Nanobody substitutions against an actinomycete ABM domain-containing protein

The surface covered by the nanobody, on an ABM domain-containing protein from Actinomycetes, was made of helical segments, adjoining loops and a small piece of strand. It mixed acidic and other polar side chains with hydrophobic ones. All structures described here were models, and every rise, fall or tie in binding was estimated by computation rather than measured.

Target sequence: MTSAGSNEGGTVLELVVFRAKEGVTRERLLGTVDAVSEWARAQPGFVSRDLTYDAAGDRWVEMIWWTSTADAEASVKAAETSDLCAPMFALIDPESMLFLHGVPQIERVVA

Starting nanobody: QVQLVESGGGLVQAGGSLRLSCAASGINVGFFIMAWYRQDPGKQRALVARIRDADRTNYDDSVKGRFTISRDNAKNTVHLQMNSLKPEDTAVYYCNAESMLSSNQYWGQGTQVTVSS

Co-folded model of the target and the binder:
Amino acid sequence: MTSAGSNEGGTVLELVVFRAKEGVTRERLLGTVDAVSEWARAQPGFVSRDLTYDAAGDRWVEMIWWTSTADAEASVKAAETSDLCAPMFALIDPESMLFLHGVPQIERVVA
Amino acid sequence: QVQLVESGGGLVQAGGSLRLSCAASGINVGFFIMAWYRQDPGKQRALVARIRDADRTNYDDSVKGRFTISRDNAKNTVHLQMNSLKPEDTAVYYCNAESMLSSNQYWGQGTQVTVSS
């Protein structure tokens, strides 16, 4: 039995939770999103990206699925020097950031 | 492009002070372990001071109490305040950024500090 269909081939979750810097509006942060998605689609092992917003905590939640831990780790290095990612990184409050890679422990449960 | 540009070096008499600055572009200094290293002729670079998450700092024993590293996330800069300078502090000083996430490192070109007796 395979779980490939439940996470569209991804085996590693990159989870990032952060607040934007003081004075950064949701509109300004959202203005950086398309460039990061363009960058992500070009990375080896990219599967999918979701960006959501928690209004109660004024926090953003980014989820990127990768086909392997090695691809996820390589993407972090590539993002740090990417002109496409730099505008978004400039808006993040680095002291607020939670960053992790998670490996699925169950098959994705779907309706 | 990542660039780290040091400034503030120069010639100073023993007992004097200098303030080194490192201006970063292409990275957010808050996501990096920032450091100052020194290099003596013919030797490997040696750690002088380091600043990391929550502004936790570490110093080489020879500079404790005299040097202070600080970070300004809004200006994307790191500084080394060098007080009570001694001739043995003469060296090229380098800004270094090490990613907390990827372990990638980036280096500046260095700035000369010369302390005359």

Numbering ran sequentially along each chain, without an antibody numbering scheme. In the starting model, the binder's CDR3 lay across target V76, K77, E80 and T81 and reached M97 and F99. CDR1 met target E80, F89, I92, P94 and M97, while the first framework residues touched target T81 and D83. Each candidate was made by substitution in the running best, initially the starting nanobody, and was compared with it.

Candidate 1. Three substitutions were combined: I to L at position 27 in CDR1, and S to D at position 102 and Y to F at position 106 in CDR3. I27 had grazed target E80, S102 had packed against target V76 and K77 and hydrogen-bonded to E80, and Y106 had rested on target T81. The combination was a predicted loss for binding, and no reliable pose emerged. Aspartate would put a negative charge beside target E80, a plausible cause, but the three effects could not be separated.

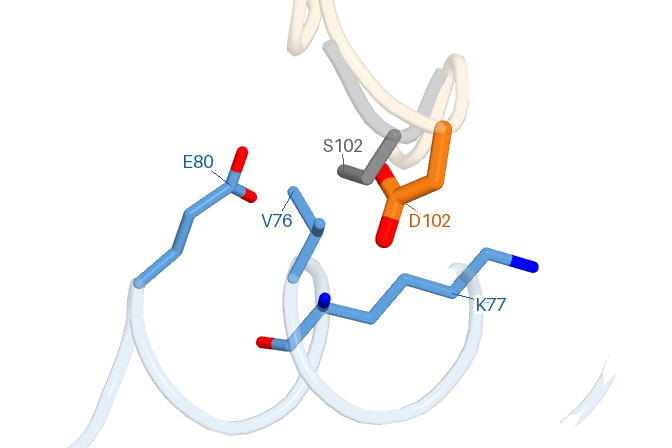
S to D at position 102 near target V76, K77 and E80, with the variant overlaid on the earlier pose; close-ups show old side chains in gray, new ones in orange and target residues in blue. Each close-up shows one of several predicted models, with close polar atoms joined by dashes; only those that persist from model to model count as bonds in the text.

Candidate 2. The substitution was R to N at position 56, a CDR2 site with no stable target contact. Predicted affinity, with the running best as reference, was roughly maintained. N56 also stayed off the target, which probably explained the indifference. Binder Y106 picked up a hydrogen bond to target E80 without evident benefit, and the starting design was kept.

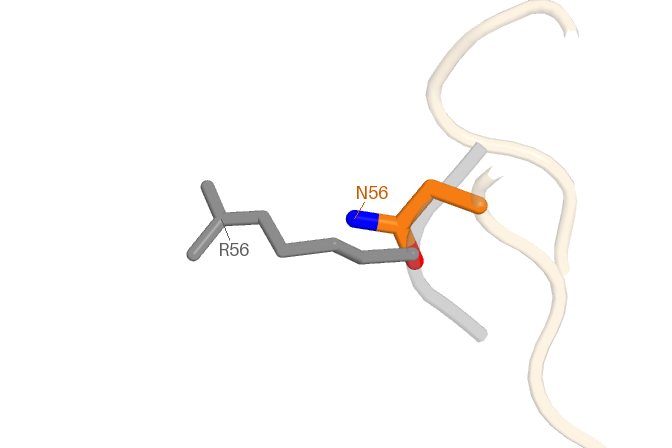
R to N at position 56, with no target residue near enough to be drawn.

Candidate 3. S to M at position 102 replaced the CDR3 serine that lay against target V76 and K77 and hydrogen-bonded to E80. In computed binding, the advantage went to the running best. The variant could not be placed on the target with confidence. Methionine is longer and has no hydroxyl, so this site probably needed a compact hydrogen-bond donor, which the earlier aspartate also failed to supply.

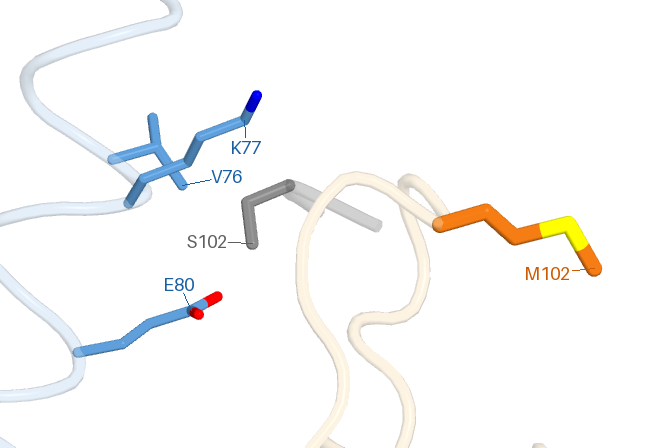
S to M at position 102, overlaid on the earlier pose, with target V76, K77 and E80.

Candidate 4. S to N at position 99 altered another CDR3 serine that hydrogen-bonded to target E80. Against the running best, the variant lost on predicted affinity, and its binding geometry was uncertain. Asparagine can donate hydrogen bonds too, so polarity alone seemed insufficient. Its larger amide may not have fitted where the short hydroxyl met the carboxylate.

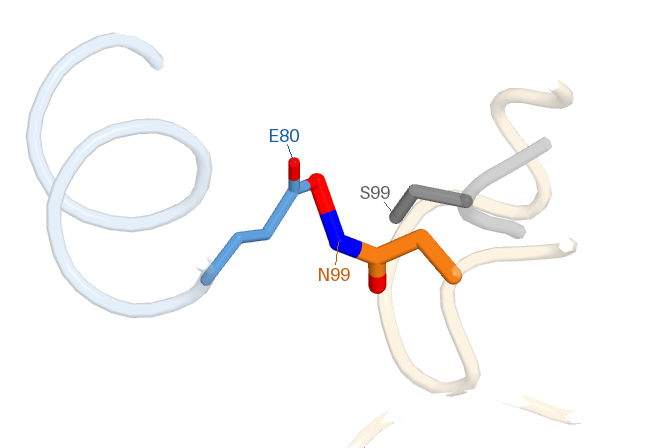
S to N at position 99, shown with target E80.

Candidate 5. This candidate joined F to V at position 31 and F to R at position 32, both in CDR1, with Y to T at position 106 in CDR3. F31 had packed against target I92, P94 and M97, F32 against E80, and Y106 against T81. Together they were a loss for modelled binding, leaving no dependable pose. Removing three aromatic rings may have stripped away too much packing surface, though no single change could be blamed from this result.

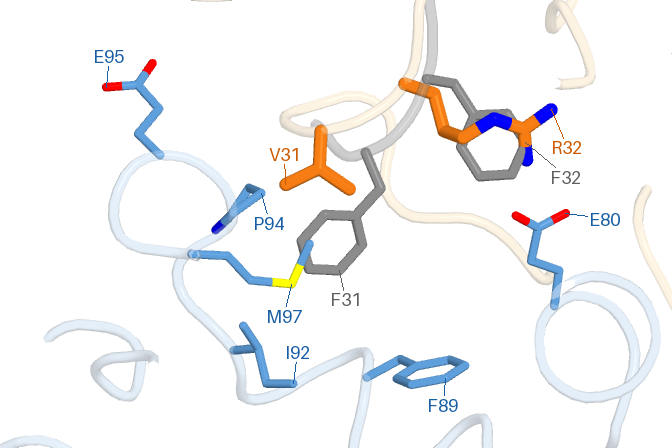
F to V at position 31 and F to R at position 32, overlaid on the earlier pose, with target E80, F89, I92, P94, E95 and M97.

Candidate 6. F to V at position 31 was made alone, replacing the ring that sat on target I92, P94 and M97. Predicted affinity decreased relative to the running best, and the model did not settle on a trustworthy arrangement. This substitution was thus harmful by itself. Valine is hydrophobic, but was probably too short to span that nonpolar patch.

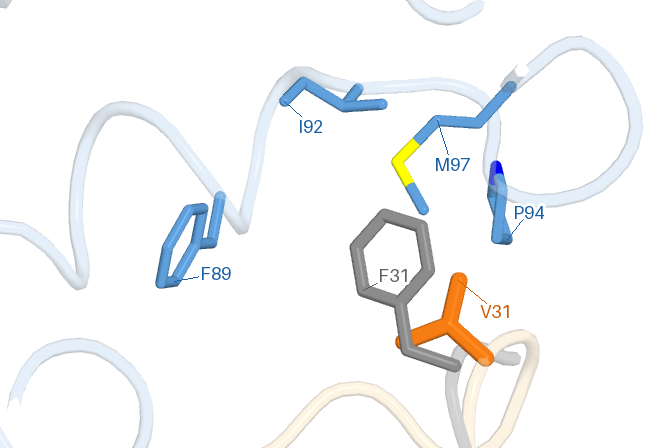
F to V at position 31, overlaid on the earlier pose, with target F89, I92, P94 and M97.

Candidate 7. Three CDR2 substitutions came together: D to T at position 53, D to R at position 55 and R to N at position 56. None of the old residues had held a lasting target contact. In predicted binding, the variant had a large advantage and became the running best, carrying all three forward. T53 now packed against target E95, while R55 and N56 made no stable contact. Removing two aspartates and making the loop more positive may have eased repulsion from this acidic part of the target. The change at position 56 had been neutral alone, which pointed toward the other two, but neither was isolated.

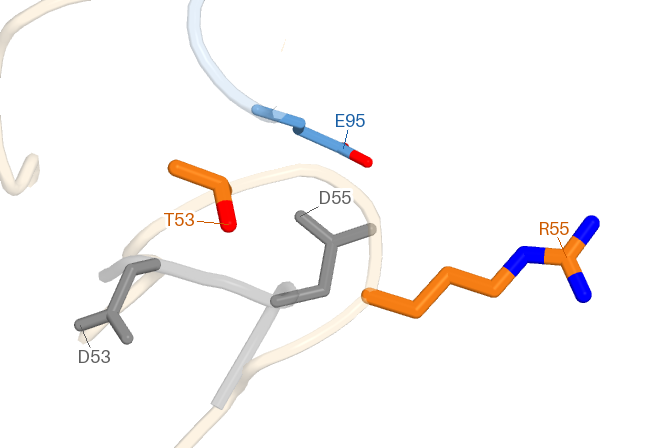
D to T at position 53 and D to R at position 55, shown with target E95.

Candidate 8. G to W at position 26 put a large ring on a CDR1 site that had only brushed target E80 and T81. The variant lost to the running best on computed affinity. W26 packed against target A86, but binder F32 came away from target E80 and binder T53 from target E95. The rigid indole seemed to have found its contact by shifting the binder, at a cost elsewhere.

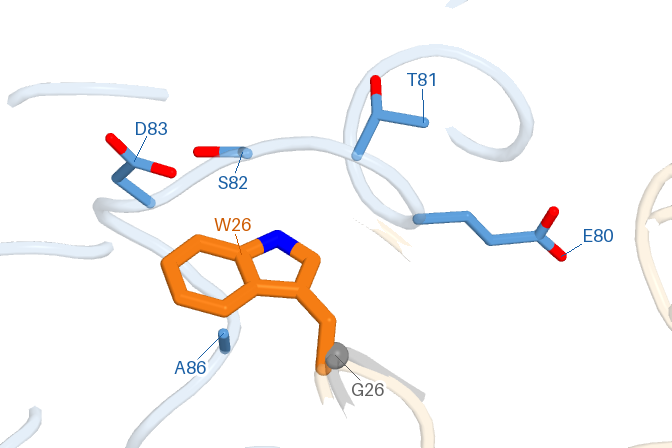
G to W at position 26, with the old binder overlaid on the new pose, near target E80, T81, S82, D83 and A86.

Candidate 9. G to D at position 26 and F to L at position 31 in CDR1 were combined with L to T at position 101 in CDR3. G26 had lightly touched target E80 and T81. F31 had covered target I92, P94, M97 and by now F89, and L101 had packed against target V76, M97 and F99. The set was a large predicted loss for binding, with no credible pose. It added negative charge near an acidic surface and shrank two hydrophobic side chains, any of which might have contributed.

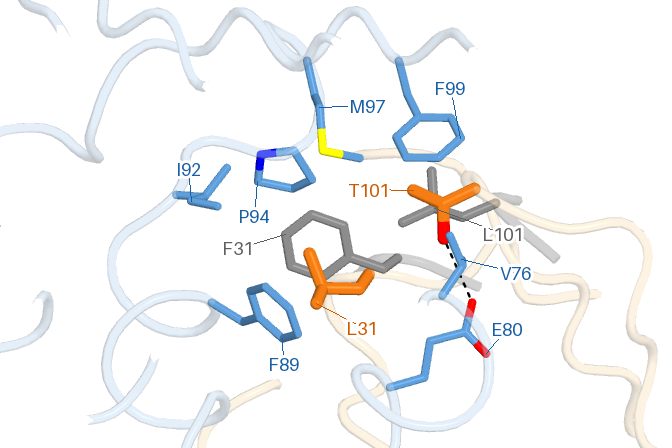
L to T at position 101 and F to L at position 31, with target V76, E80, F89, I92, P94, M97 and F99.

Candidate 10. F to V at position 31 was tried with the new CDR2 in place, removing the ring from target F89, I92, P94 and M97. Modelled affinity decreased sharply from that of the running best, and the binder's placement was again unresolved. The CDR2 changes apparently could not compensate for the missing hydrophobic packing.

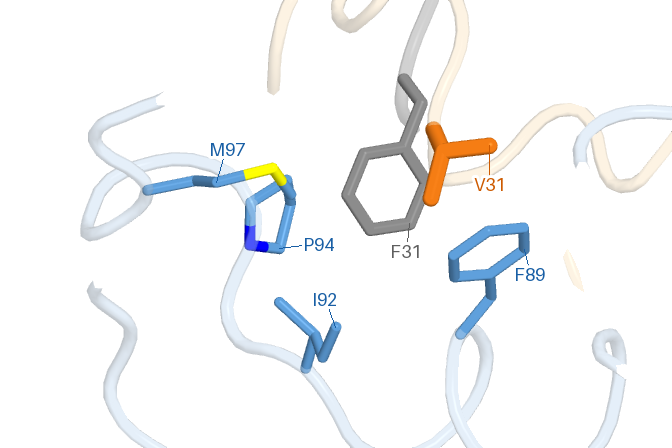
F to V at position 31, with target F89, I92, P94 and M97.

Candidate 11. S to A at position 99 removed the CDR3 hydroxyl that hydrogen-bonded to target E80. The predicted advantage lay with the running best, by a wide margin. A99 still packed against E80, but its methyl group could not donate a hydrogen bond. Taken with the asparagine result, this suggested that the position needed both small size and a hydroxyl.

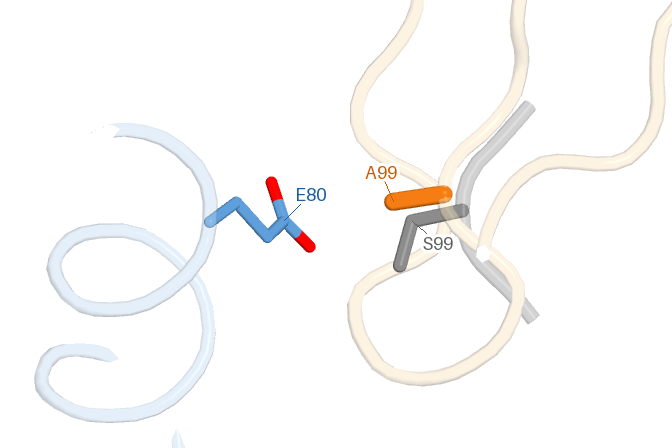
S to A at position 99, shown with target E80.

Candidate 12. N to I at position 104 replaced a CDR3 amide that had packed against target K77. Against the running best, the variant lost heavily on predicted affinity. I104 no longer rested on K77 and made only glancing contact with target E80. A branched hydrocarbon was probably a poor neighbour for these charged residues, having no polar group to offer either.

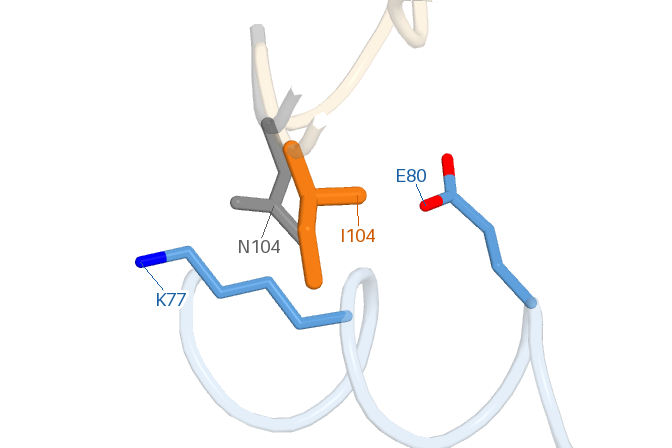
N to I at position 104, with target K77 and E80.

Candidate 13. G to R at position 26 added a long, basic side chain where glycine had just reached target E80 and T81. This was a predicted gain for binding, and R26 was carried into the new running best. It formed a hydrogen bond to the backbone of target T81. Unlike tryptophan, arginine is flexible and may have reached its partner without displacing the binder. Its charge may also have suited nearby target D83, though no salt bridge was seen.

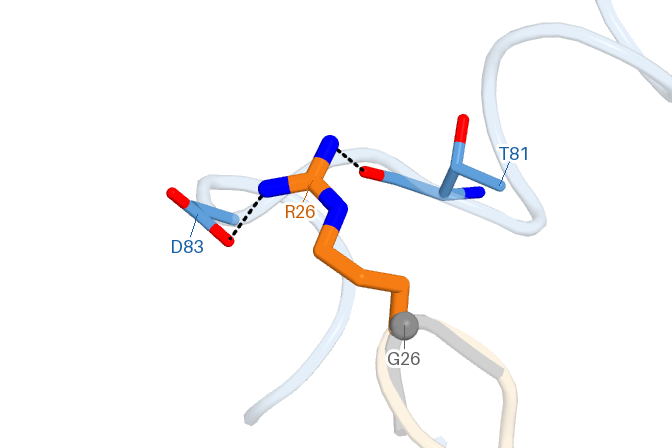
G to R at position 26, with target T81 and D83.

Candidate 14. F to I at position 31 put a branched aliphatic residue in place of the ring on target F89, I92, P94 and M97. Expected affinity fell steeply relative to the running best. I31 kept only the contact with F89. Binder T53 gained a hydrogen bond to target E95, while binder R26 lost its bond to the target T81 backbone. Like valine, isoleucine seemed to lack the breadth to cover the patch.

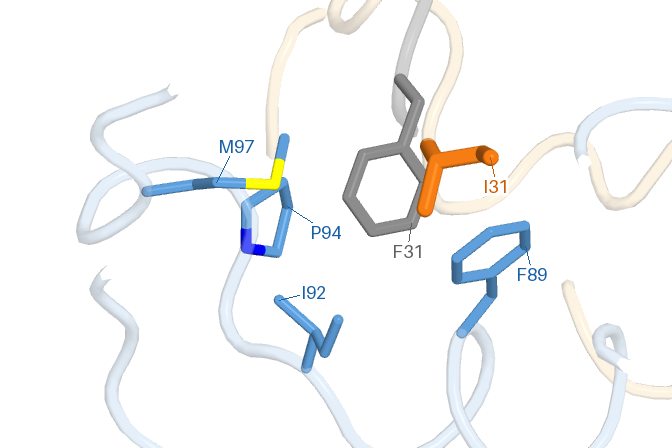
F to I at position 31, with target F89, I92, P94 and M97.

Candidate 15. M to I at position 100 changed a CDR3 residue that had no persistent target contact. In computed binding, the variant and the running best were about tied. I100 only skimmed target M97, probably too lightly to matter, and methionine was retained.

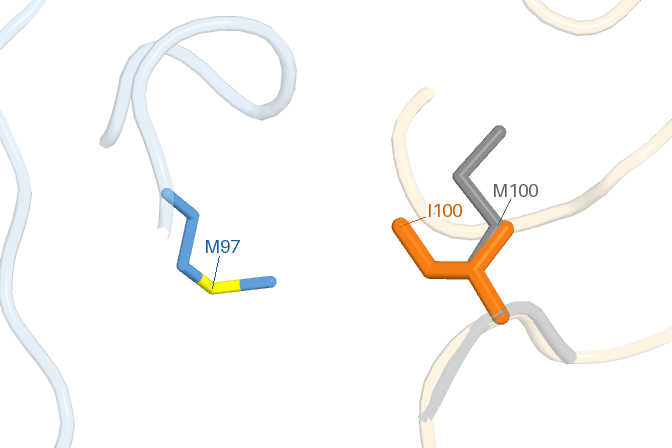
M to I at position 100, shown with target M97.

Candidate 16. N to S at position 104 shortened the CDR3 side chain that lay against target K77. The variant won on predicted affinity and became the running best. S104 hydrogen-bonded to target E80, joining binder S99 and S102 around that carboxylate. The short hydroxyl apparently reached a geometry that asparagine had not, and supplied the donor that isoleucine lacked.

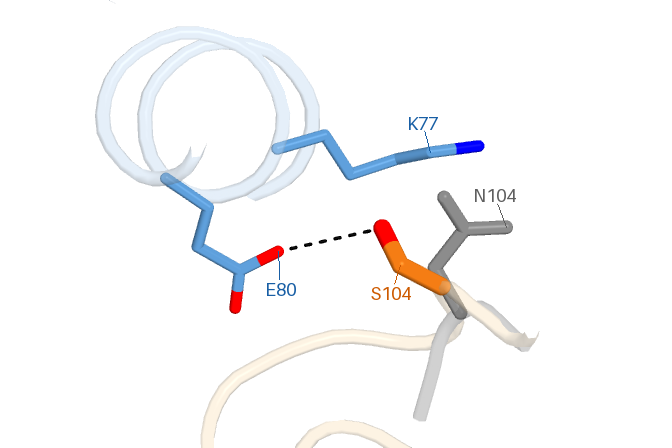
N to S at position 104, with target K77 and E80.

Candidate 17. F to I at position 31 was repeated with S104 present, where the ring still spanned target F89, I92, P94 and M97. It was a large loss for predicted binding. I31 packed against target E80 and F89, and binder L101 regained contact with target V76. Neither new contact appeared to make up for leaving target I92, P94 and M97 without the ring.

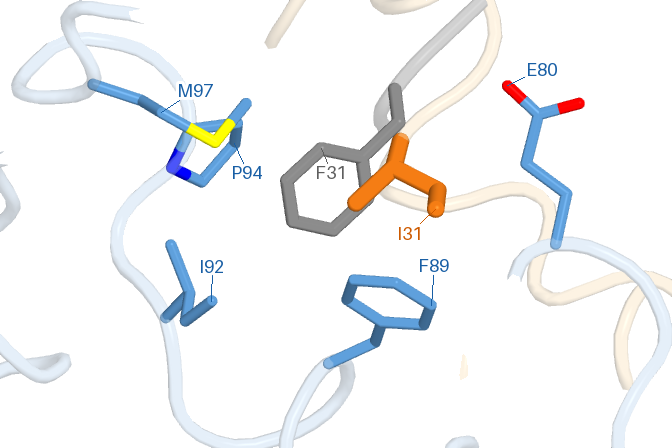
F to I at position 31, with target E80, F89, I92, P94 and M97.

Candidate 18. L to A at position 101 trimmed the CDR3 leucine that packed against target M97 and F99. Computed affinity dropped far below that of the running best. A101 still touched F99 but no longer reached M97, and a new backbone hydrogen bond from binder A54 to target E95 did not compensate. Leucine's length was probably needed to bury this hydrophobic surface.

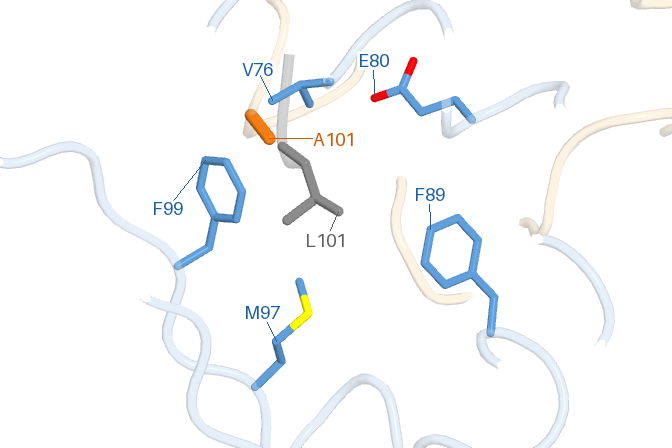
L to A at position 101, with target V76, E80, F89, M97 and F99.

The best design overall was candidate 16, which carried R26, T53, R55, N56 and S104. It was predicted to bind far better than the starting nanobody, and its interface was modelled with confidence.

Final nanobody: QVQLVESGGGLVQAGGSLRLSCAASRINVGFFIMAWYRQDPGKQRALVARIRTARNTNYDDSVKGRFTISRDNAKNTVHLQMNSLKPEDTAVYYCNAESMLSSSQYWGQGTQVTVSS

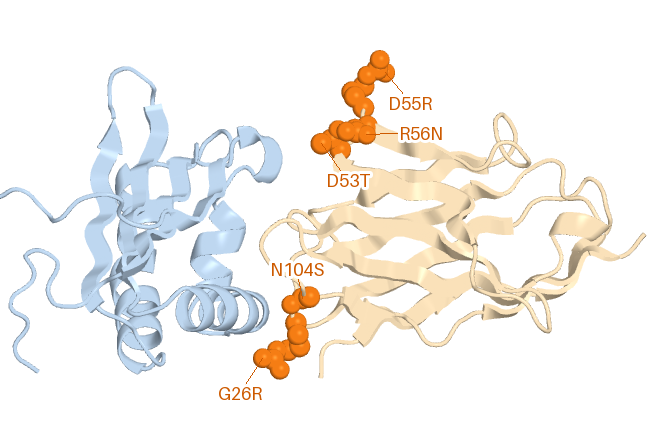
The whole final complex, with the target in pale blue, the binder in pale orange and the side chains that differ from the start as orange spheres.

The predictions favored a binder that paired hydrophobic packing with close hydrogen bonding. The packing came from phenylalanine at position 31, spread over target F89, I92, P94 and M97, and leucine at position 101, against target M97 and F99. The hydrogen bonding centred on target E80 and was best supplied by serines at positions 99, 102 and 104. At the margins, the models favored arginine at position 26, bonded to the target T81 backbone, and a less acidic CDR2 with T53 beside target E95, although the CDR2 benefit was seen only as a group.

The predictions argued against smaller aliphatic residues at positions 31 and 101, against larger or hydroxyl-free replacements for the serines around target E80, and against tryptophan at position 26. Added negative charge near the target's acidic residues also looked unfavorable, but was only tried in combinations. Positions 56 and 100, largely clear of the target, tolerated the substitutions tried.